# Pairing a minibinder with the strands of a myosin motor domain

An exposed β-strand poses a double problem of recognition. Its backbone offers hydrogen bonds to almost any strand that lies in register, so a selective partner must also complement the side chains around it. The target here, part of a myosin motor domain-containing protein from Bilateria, presents such strands amid helices and loops.

Target sequence: GDYIWIEPSSGREFDVAIGARVVSSEGRRIQVINDDCKEQWIATDRRIKTMHPSSIHGVEDMISLGDLHEAGILRNLLIRYNENLIYTYTGSILVAVNPYQILPIYTADQIKMYKDRKIGELPPHIFAIGDNAYTNMKRFAQDQCVIISGESGAGKTESTKLILQFLAAISGQHSWIEQQILEANPILEGF

Starting 64-residue minibinder: DDDDIEEILRRIYLHNVDRLSIRSRDRGARPRDDKEDESKAEVSHIIVANDLKELLEFLKILRR

Predicted structure:
Amino acid sequence: GDYIWIEPSSGREFDVAIGARVVSSEGRRIQVINDDCKEQWIATDRRIKTMHPSSIHGVEDMISLGDLHEAGILRNLLIRYNENLIYTYTGSILVAVNPYQILPIYTADQIKMYKDRKIGELPPHIFAIGDNAYTNMKRFAQDQCVIISGESGAGKTESTKLILQFLAAISGQHSWIEQQILEANPILEGF
Amino acid sequence: DDDDIEEILRRIYLHNVDRLSIRSRDRGARPRDDKEDESKAEVSHIIVANDLKELLEFLKILRR
Repeated sequence: GDYIWIEPSSGREFDVAIGARVVSSEGRRIQVINDDCKEQWIATDRRIKTMHPSSIHGVEDMISLGDLHEAGILRNLLIRYNENLIYTYTGSILVAVNPYQILPIYTADQIKMYKDRKIGELPPHIFAIGDNAYTNMKRFAQDQCVIISGESGAGKTESTKLILQFLAAISGQHSWIEQQILEANPILEGF
Repeated sequence: DDDDIEEILRRIYLHNVDRLSIRSRDRGARPRDDKEDESKAEVSHIIVANDLKELLEFLKILRR
């Protein structure tokens, strides 16, 4: 295998294990390329572990990671973020990182693509959460609640607007949405 | 499980959550009072973060 975790030299360091790819081997040393594209030589007695195949190129749902530790989670999110993939699943939870740019992922075509598709069939997306809630409400007569958590400025209001945009488009019923959707809970400090 | 996750989210982000409730159309005739909680609603969670460090810290808390 060409991918490894390089463990910290000391258990007291703040750094987590670092992902790297082995490019050559020379007796007691191996040459690696770190995830930040820097080459270095490390001794073969350095603490290293084989990277699980699921961790190498990242996964859409982190419950599927074989290296489900802090370094594995961080690396997965970083790989995806560097590709402008701001959404990732963690089991039933959708996580999102503010891209600080406009991405072409909320178009009418995107809405049509996610309509009537189950979570996991398409890349992670807030529209999948919206469709899942709508479908469960319609098919099973089950009230739905979407809770959006995050620090101020992280995108909670924008996320609510995106879900409402999706629901309006797939239902065609803006006034129906007003009747069925309770106001988002504007919980701010001091309510 | 889901109950633990929701409680952790509530304790940490009580002041920083938005809720979107979607009610089934077939309950139009049945009155709903405040004493009847949302125990029948299915809950979906979305976590949004300003950057990867913030998200990682949040995920670490959820794992505990």

Every structure and outcome below is a computed prediction, not a laboratory measurement.

At the start, the binder's second strand, residues 42–49, runs between target segments Leu94–Asn98 and Asp143–Ser149. Its first strand pairs with the other edge of the latter segment, and its third helix rests against target Leu74, Leu77 and Leu78. Each mutant is made from the current lead and compared with it, and its substitutions are carried forward only if predicted binding improves.

## L14P/I22L

With L14P/I22L on the binder, predicted binding is flat against the starting design. Binder position 14 has no steady target contact as either residue. Leu22 keeps the backbone pairing with target Gln144 and extends its packing to target Leu167 and Leu188, but binder Val17 loses contacts, perhaps offsetting the gain.

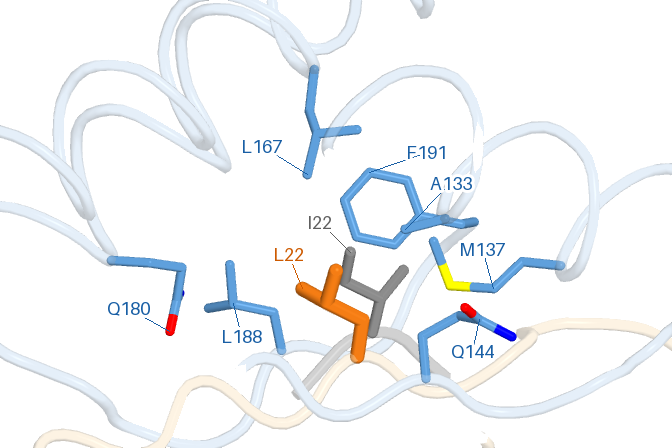
I22L near target Met137, Gln144, Leu167 and Leu188, with the old side chain gray, the new one orange and target residues blue. Only one of the repeated predictions is pictured each time, with dashes for its possible hydrogen bonds; a bond that most other predictions lack is treated as absent in the text.

## Y13A/H45Y

Where Y13A/H45Y is made, predicted affinity climbs, and this mutant becomes the current lead. Binder Ala13 gives up the tyrosine's packing against target Ser149–Glu151, while Tyr45 keeps the histidine's contacts. The binder's first helix gains contacts with target Thr90, Ile93 and Ser149, so it may be better seated, though neither substitution can be credited alone.

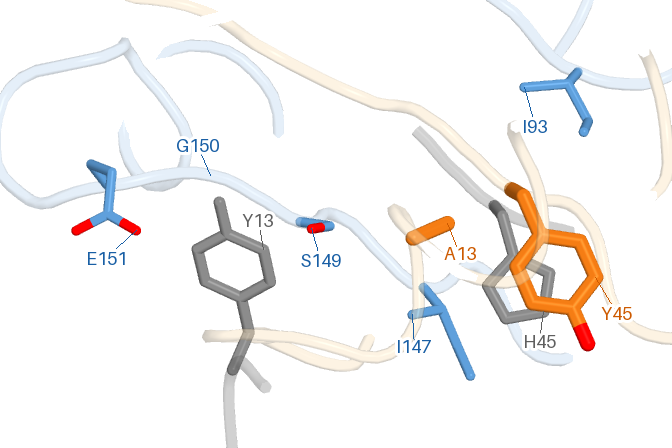
Y13A and H45Y with target Ile93, Ile147 and Ser149–Glu151.

## I47Q/L52D

Relative to the current lead, I47Q/L52D is computed to be far worse. Binder Gln47 preserves the strand pairing but leaves target Ile93, and Asp52 loses the leucine's packing against target Leu77, Leu78 and Val97. Polar groups are costly to strip of water, which probably makes them poor partners for these nonpolar surfaces.

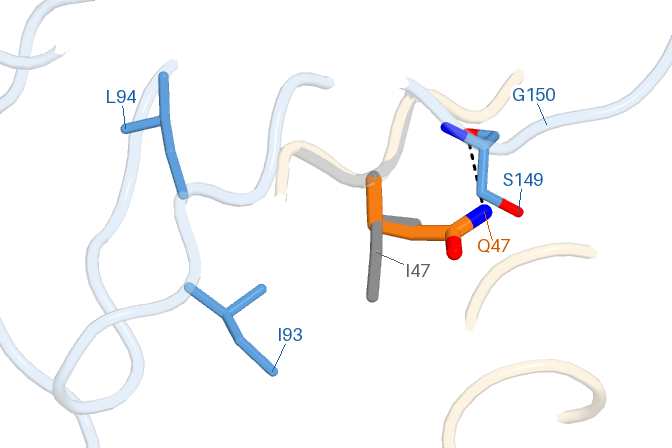
I47Q with target Ile93, Leu94 and Ser149.

## K40R/S44N/I46V

For K40R/S44N/I46V, the predicted effect is inconsequential. Binder Arg40 stays peripheral, Asn44 adds hydrogen bonds to target Asn132 and Gln144, and Val46 loses target Val146 while retaining the rest of its hydrophobic pocket. Small gains and losses may cancel.

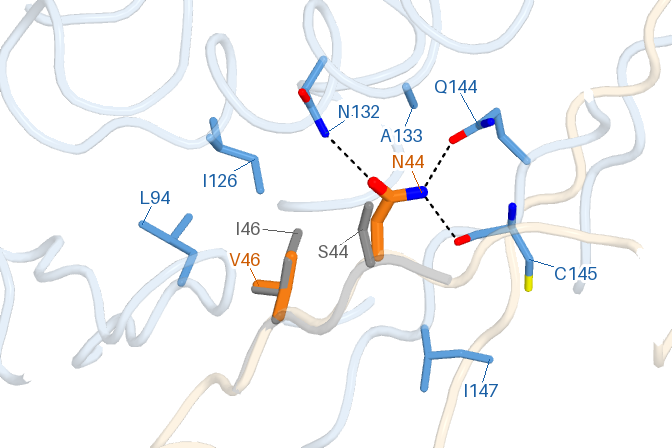
S44N and I46V with target Leu94, Ile126, Asn132 and Gln144.

## I12K/I46L

The binder bearing I12K/I46L is expected to hold the target less well than the current lead. Binder Lys12 trades a backbone hydrogen bond to target Ser149 for packing against target Trp176, and Leu46 loses target Ile129. The pose shifts and first-helix contacts disappear, which could reflect either the new charge or the altered branching.

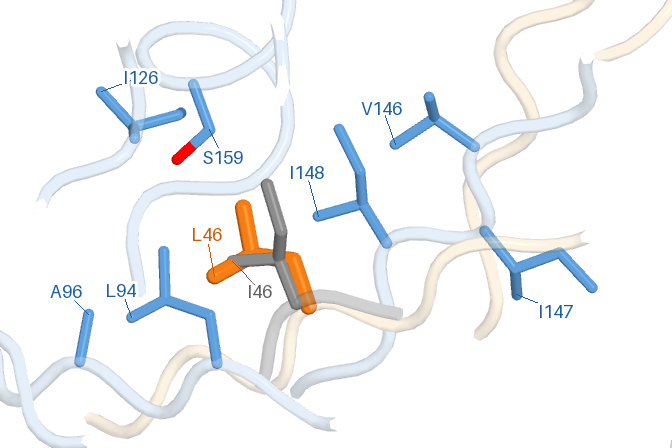
I46L with target Leu94, Ile126, Val146 and Ile148.

## R27L/K60R

R27L/K60R leaves predicted binding level with the current lead. Binder Leu27 exchanges a salt bridge with target Asp143 for packing against target Met137, Gln173 and Trp176, while Arg60 forms a salt bridge with target Glu70. The exchanges appear to balance.

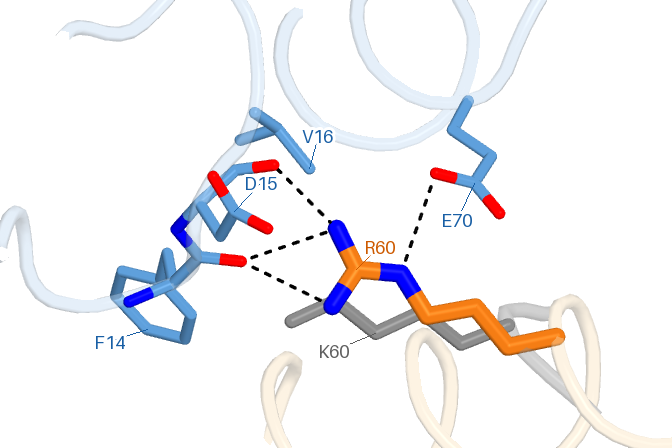
K60R with target Phe14, Asp15 and Glu70.

## A49E/N50K/L59A

With A49E/N50K/L59A, modelled affinity slips. Binder Glu49 keeps its backbone pairing. Lys50 gains a salt bridge with target Glu151 but loses the asparagine's side-chain hydrogen bonds to target Tyr100, Ser152 and Ala154, and Ala59 no longer reaches target Ile73 and Leu74. The ion pair apparently cannot repay these losses.

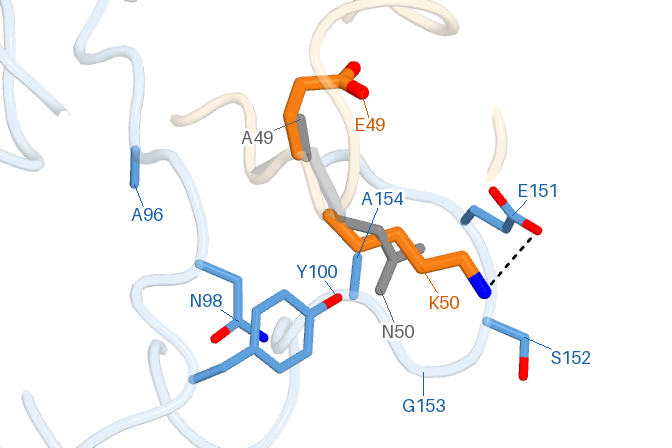
A49E and N50K with target Asn98, Tyr100, Glu151 and Ala154.

## D18G/D26E/L59V

Set against the current lead, D18G/D26E/L59V is predicted to be worse. Binder Gly18 still pairs with target Ile148 but has no side chain to lay against target Lys156, and its flexibility may loosen the strand. Glu26 meets target Ala141, while Val59 falls short of target Ile73 and Leu74, another plausible cost.

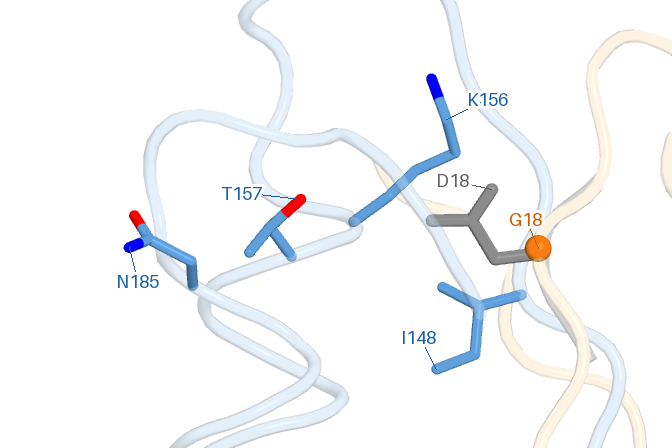
D18G with target Ile148 and Lys156.

## A13F/D26E

The computed verdict on A13F/D26E is neutral. Binder Phe13 restores aromatic packing against target Ser149–Glu151, but nearby His15 and Asn16 of the binder lose hydrogen bonds. Glu26 again meets target Ala141, and its tolerance here suggests that the preceding loss arises at position 18 or 59.

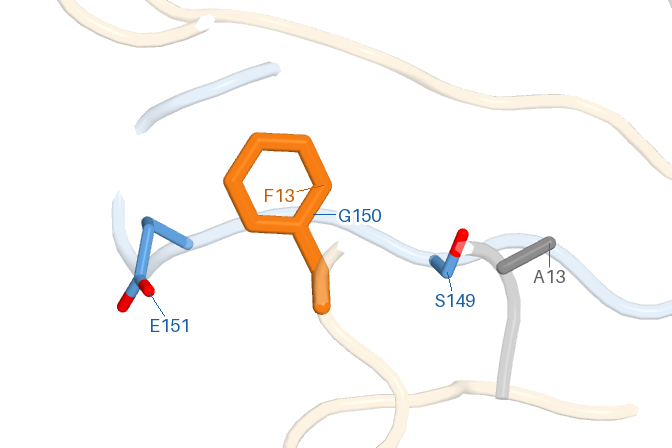
A13F near target Ser149–Glu151, with the old binder laid onto the new pose.

## E6K/R19K/R23K

The E6K/R19K/R23K mutant is predicted to bind more weakly than the current lead. Binder Lys6 loses the glutamate's hydrogen bonds to target Ser92, Lys19 keeps the arginine's contacts, and Lys23 loses the salt bridge with target Glu189. Lysine conserves arginine's charge but may lack the reach or geometry for that pairing.

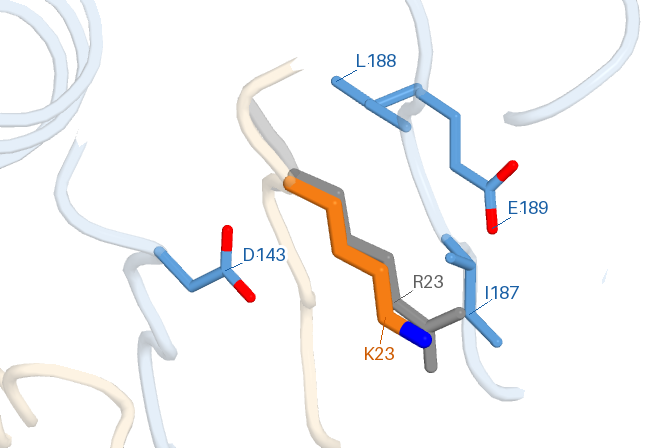
R23K with target Asp143, Ile187 and Glu189.

## L52E/E54L/L59F

L52E/E54L/L59F brings predicted binding down. Binder Glu52 abandons target Leu77, Leu78 and Val97, and Leu54 only grazes that patch while giving up target Glu151. Phe59 packs against target Val16, Glu70 and Leu74, seemingly too little to compensate for the vacated hydrophobic surface.

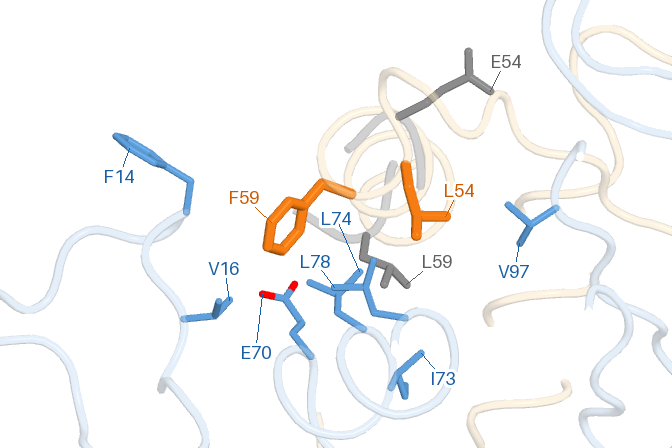
E54L and L59F with target Val16, Glu70, Leu74, Leu78 and Val97.

## V17N/R19G

When V17N/R19G is introduced, expected affinity falls. Binder Asn17 still touches target Ile147 and Ser149, whereas Gly19 loses packing with target Cys145 and a backbone hydrogen bond to target Asn185. Both new residues are poor strand formers, so the first strand may be destabilized.

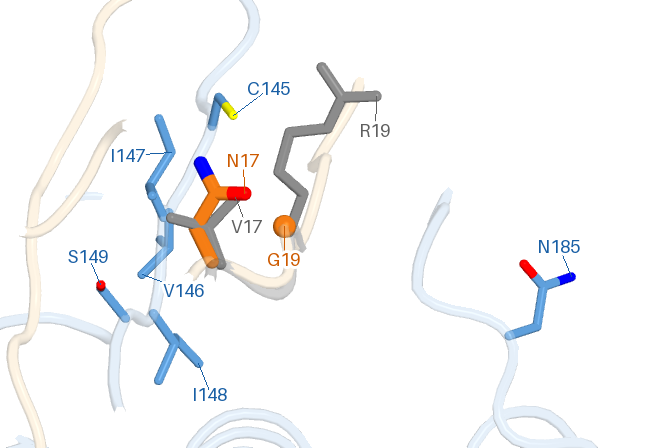
V17N and R19G with target Cys145–Ser149 and Asn185.

## D18M/L52M

Compared with the current lead, D18M/L52M is modelled as worse. Binder Met18 adds target Thr157 to its contacts, and Met52 adds target Leu74 and Tyr81. This wider packing does not explain the result, though binder Asn16 does lose a hydrogen bond to target Lys156.

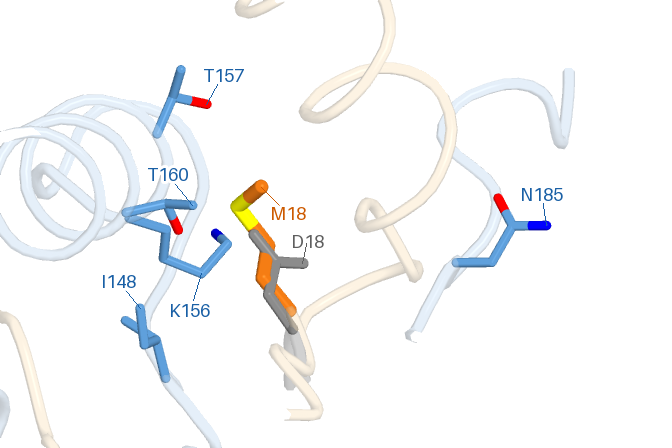
D18M with target Ile148, Lys156 and Thr157.

## E6I/S21L/K53R

For E6I/S21L/K53R, the predicted effect is beneficial, and this mutant becomes the current lead. Binder Ile6 exchanges hydrogen bonds with target Ser92 for packing against target Ile63 and Leu68. Leu21 keeps the serine's contacts with target Pro186–Leu188, and Arg53 makes no steady contact. Nonpolar burial by the first helix is a plausible cause, but no mutant isolates it.

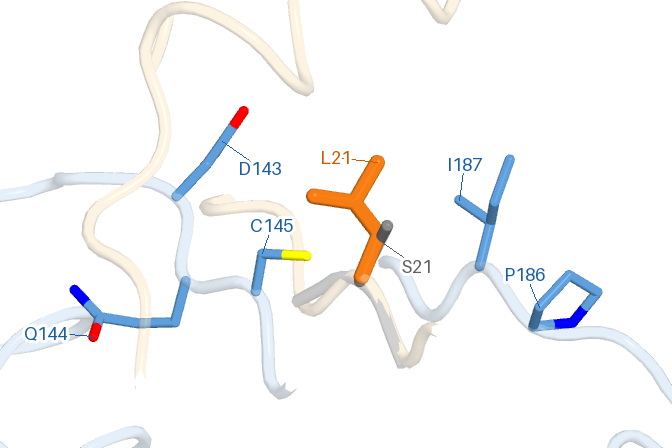
S21L with target Cys145, Pro186 and Ile187.

## R25L/S44F/N50W

The binder bearing R25L/S44F/N50W is expected to bind far more weakly than the current lead. Leu25 stays against target Gly190 and Phe191. Phe44 reaches target Ile129, which binder Ile46 now loses, and Trp50 forfeits side-chain hydrogen bonds to target Tyr100 and Ala154. Crowding and lost polar complementarity may both contribute.

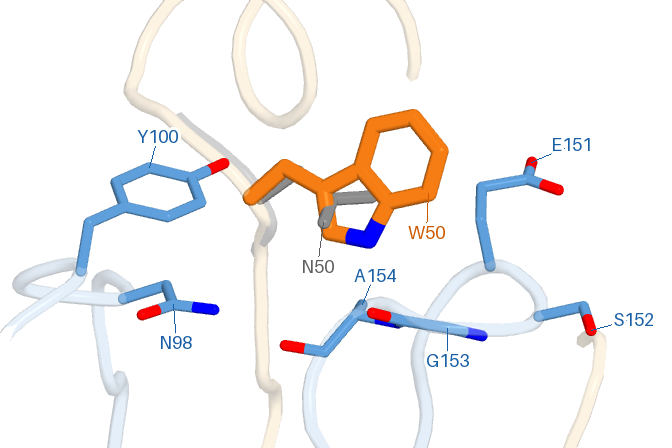
N50W with target Tyr100, Gly153 and Ala154.

## E42H/V48I

With E42H/V48I, computed binding is essentially unchanged. Binder His42 loses side-chain hydrogen bonds to target Asn136 and Gln144 but keeps its backbone pairing, which may matter more. Ile48 picks up target Ile148 and Lys156 with no evident net benefit.

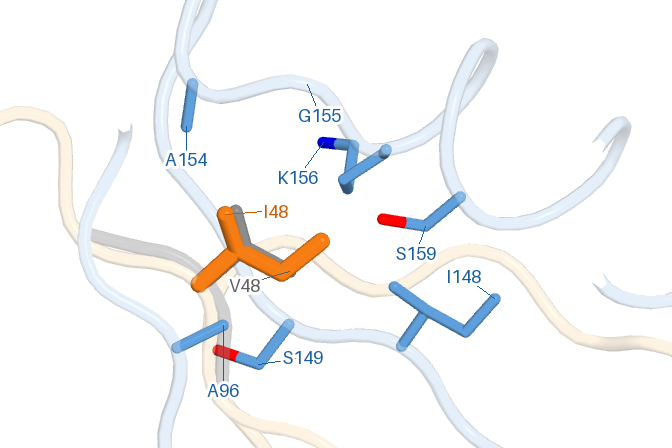
V48I with target Ile148, Ala154 and Lys156.

## I47V/A49F

Where I47V/A49F is made, predicted affinity is preserved. Binder Val47 loses target Ile93, Phe49 gains target Val95, and both keep their backbone hydrogen bonds. The strand seems to tolerate this redistribution of nonpolar bulk.

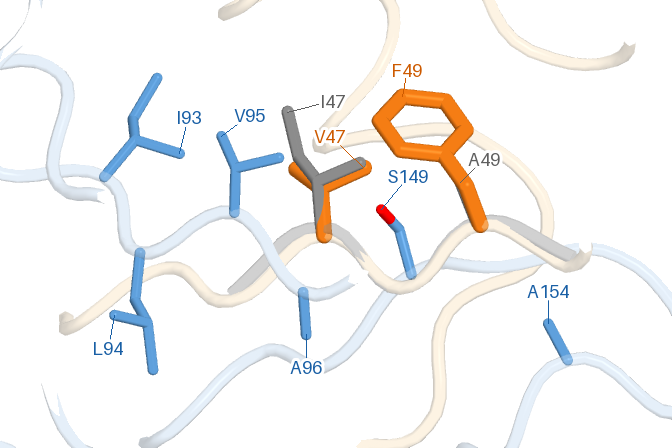
I47V and A49F with target Ile93–Ala96.

## E42N/I46V/V48I

Against the current lead, E42N/I46V/V48I is computed to be equivalent. Binder Asn42 keeps a hydrogen bond to target Gln144, Val46 again loses target Val146, and Ile48 again adds target Ile148 and Lys156. Both aliphatic positions remain β-branched, which probably helps preserve the strand.

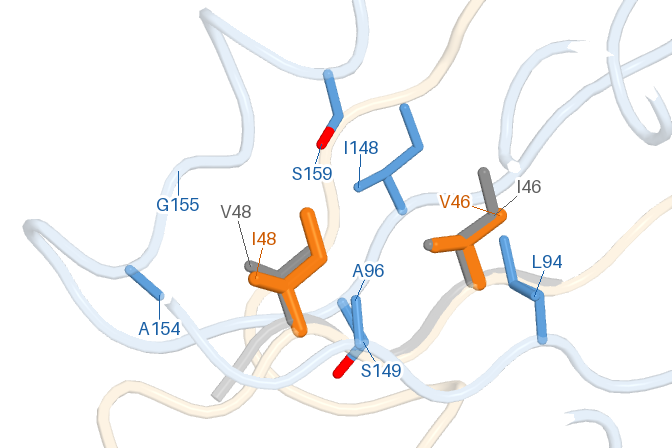
I46V and V48I with target Leu94, Ile148 and Ala154.

## The final design and what the target asks of it

The best design overall carries Y13A/H45Y and E6I/S21L/K53R. It is predicted to bind better than the start, with a confidently modelled interface.

Final sequence: DDDDIIEILRRIALHNVDRLLIRSRDRGARPRDDKEDESKAEVSYIIVANDLRELLEFLKILRR

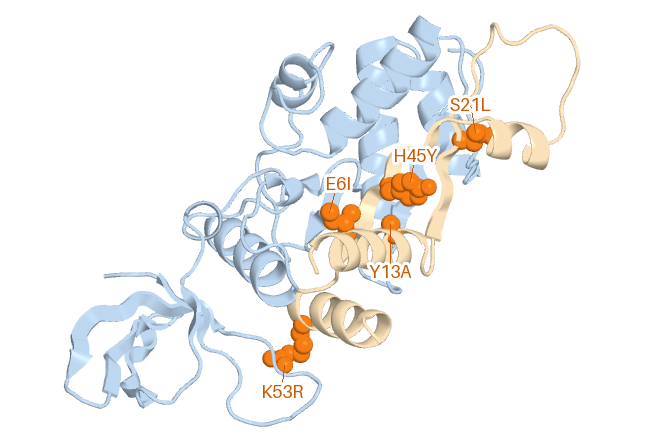
The final complex, with the target pale blue, the binder pale orange and side chains that differ from the start as orange spheres.

The predictions favor a binder whose two strands pair with the target's backbone. β-Branched nonpolar residues suit binder positions 17 and 46–48, with isoleucine and valine both tolerated at 46–48. The helices supply hydrophobic cover: binder Leu52 against target Leu77, Leu78 and Val97, Leu59 against target Leu74, and Ile6 against target Ile63 and Leu68. Among polar residues, the predictions favor keeping binder Asn50 beside target Tyr100 and Ala154, Asp18 beside target Lys156, and Arg23 beside target Glu189. Binder position 42 is more permissive.

They disfavor charge at binder position 52, glycine in the first strand, shorter side chains at 59, and bulky aromatics at 44 and 50. Because every mutant combines substitutions, each of these assignments remains an inference.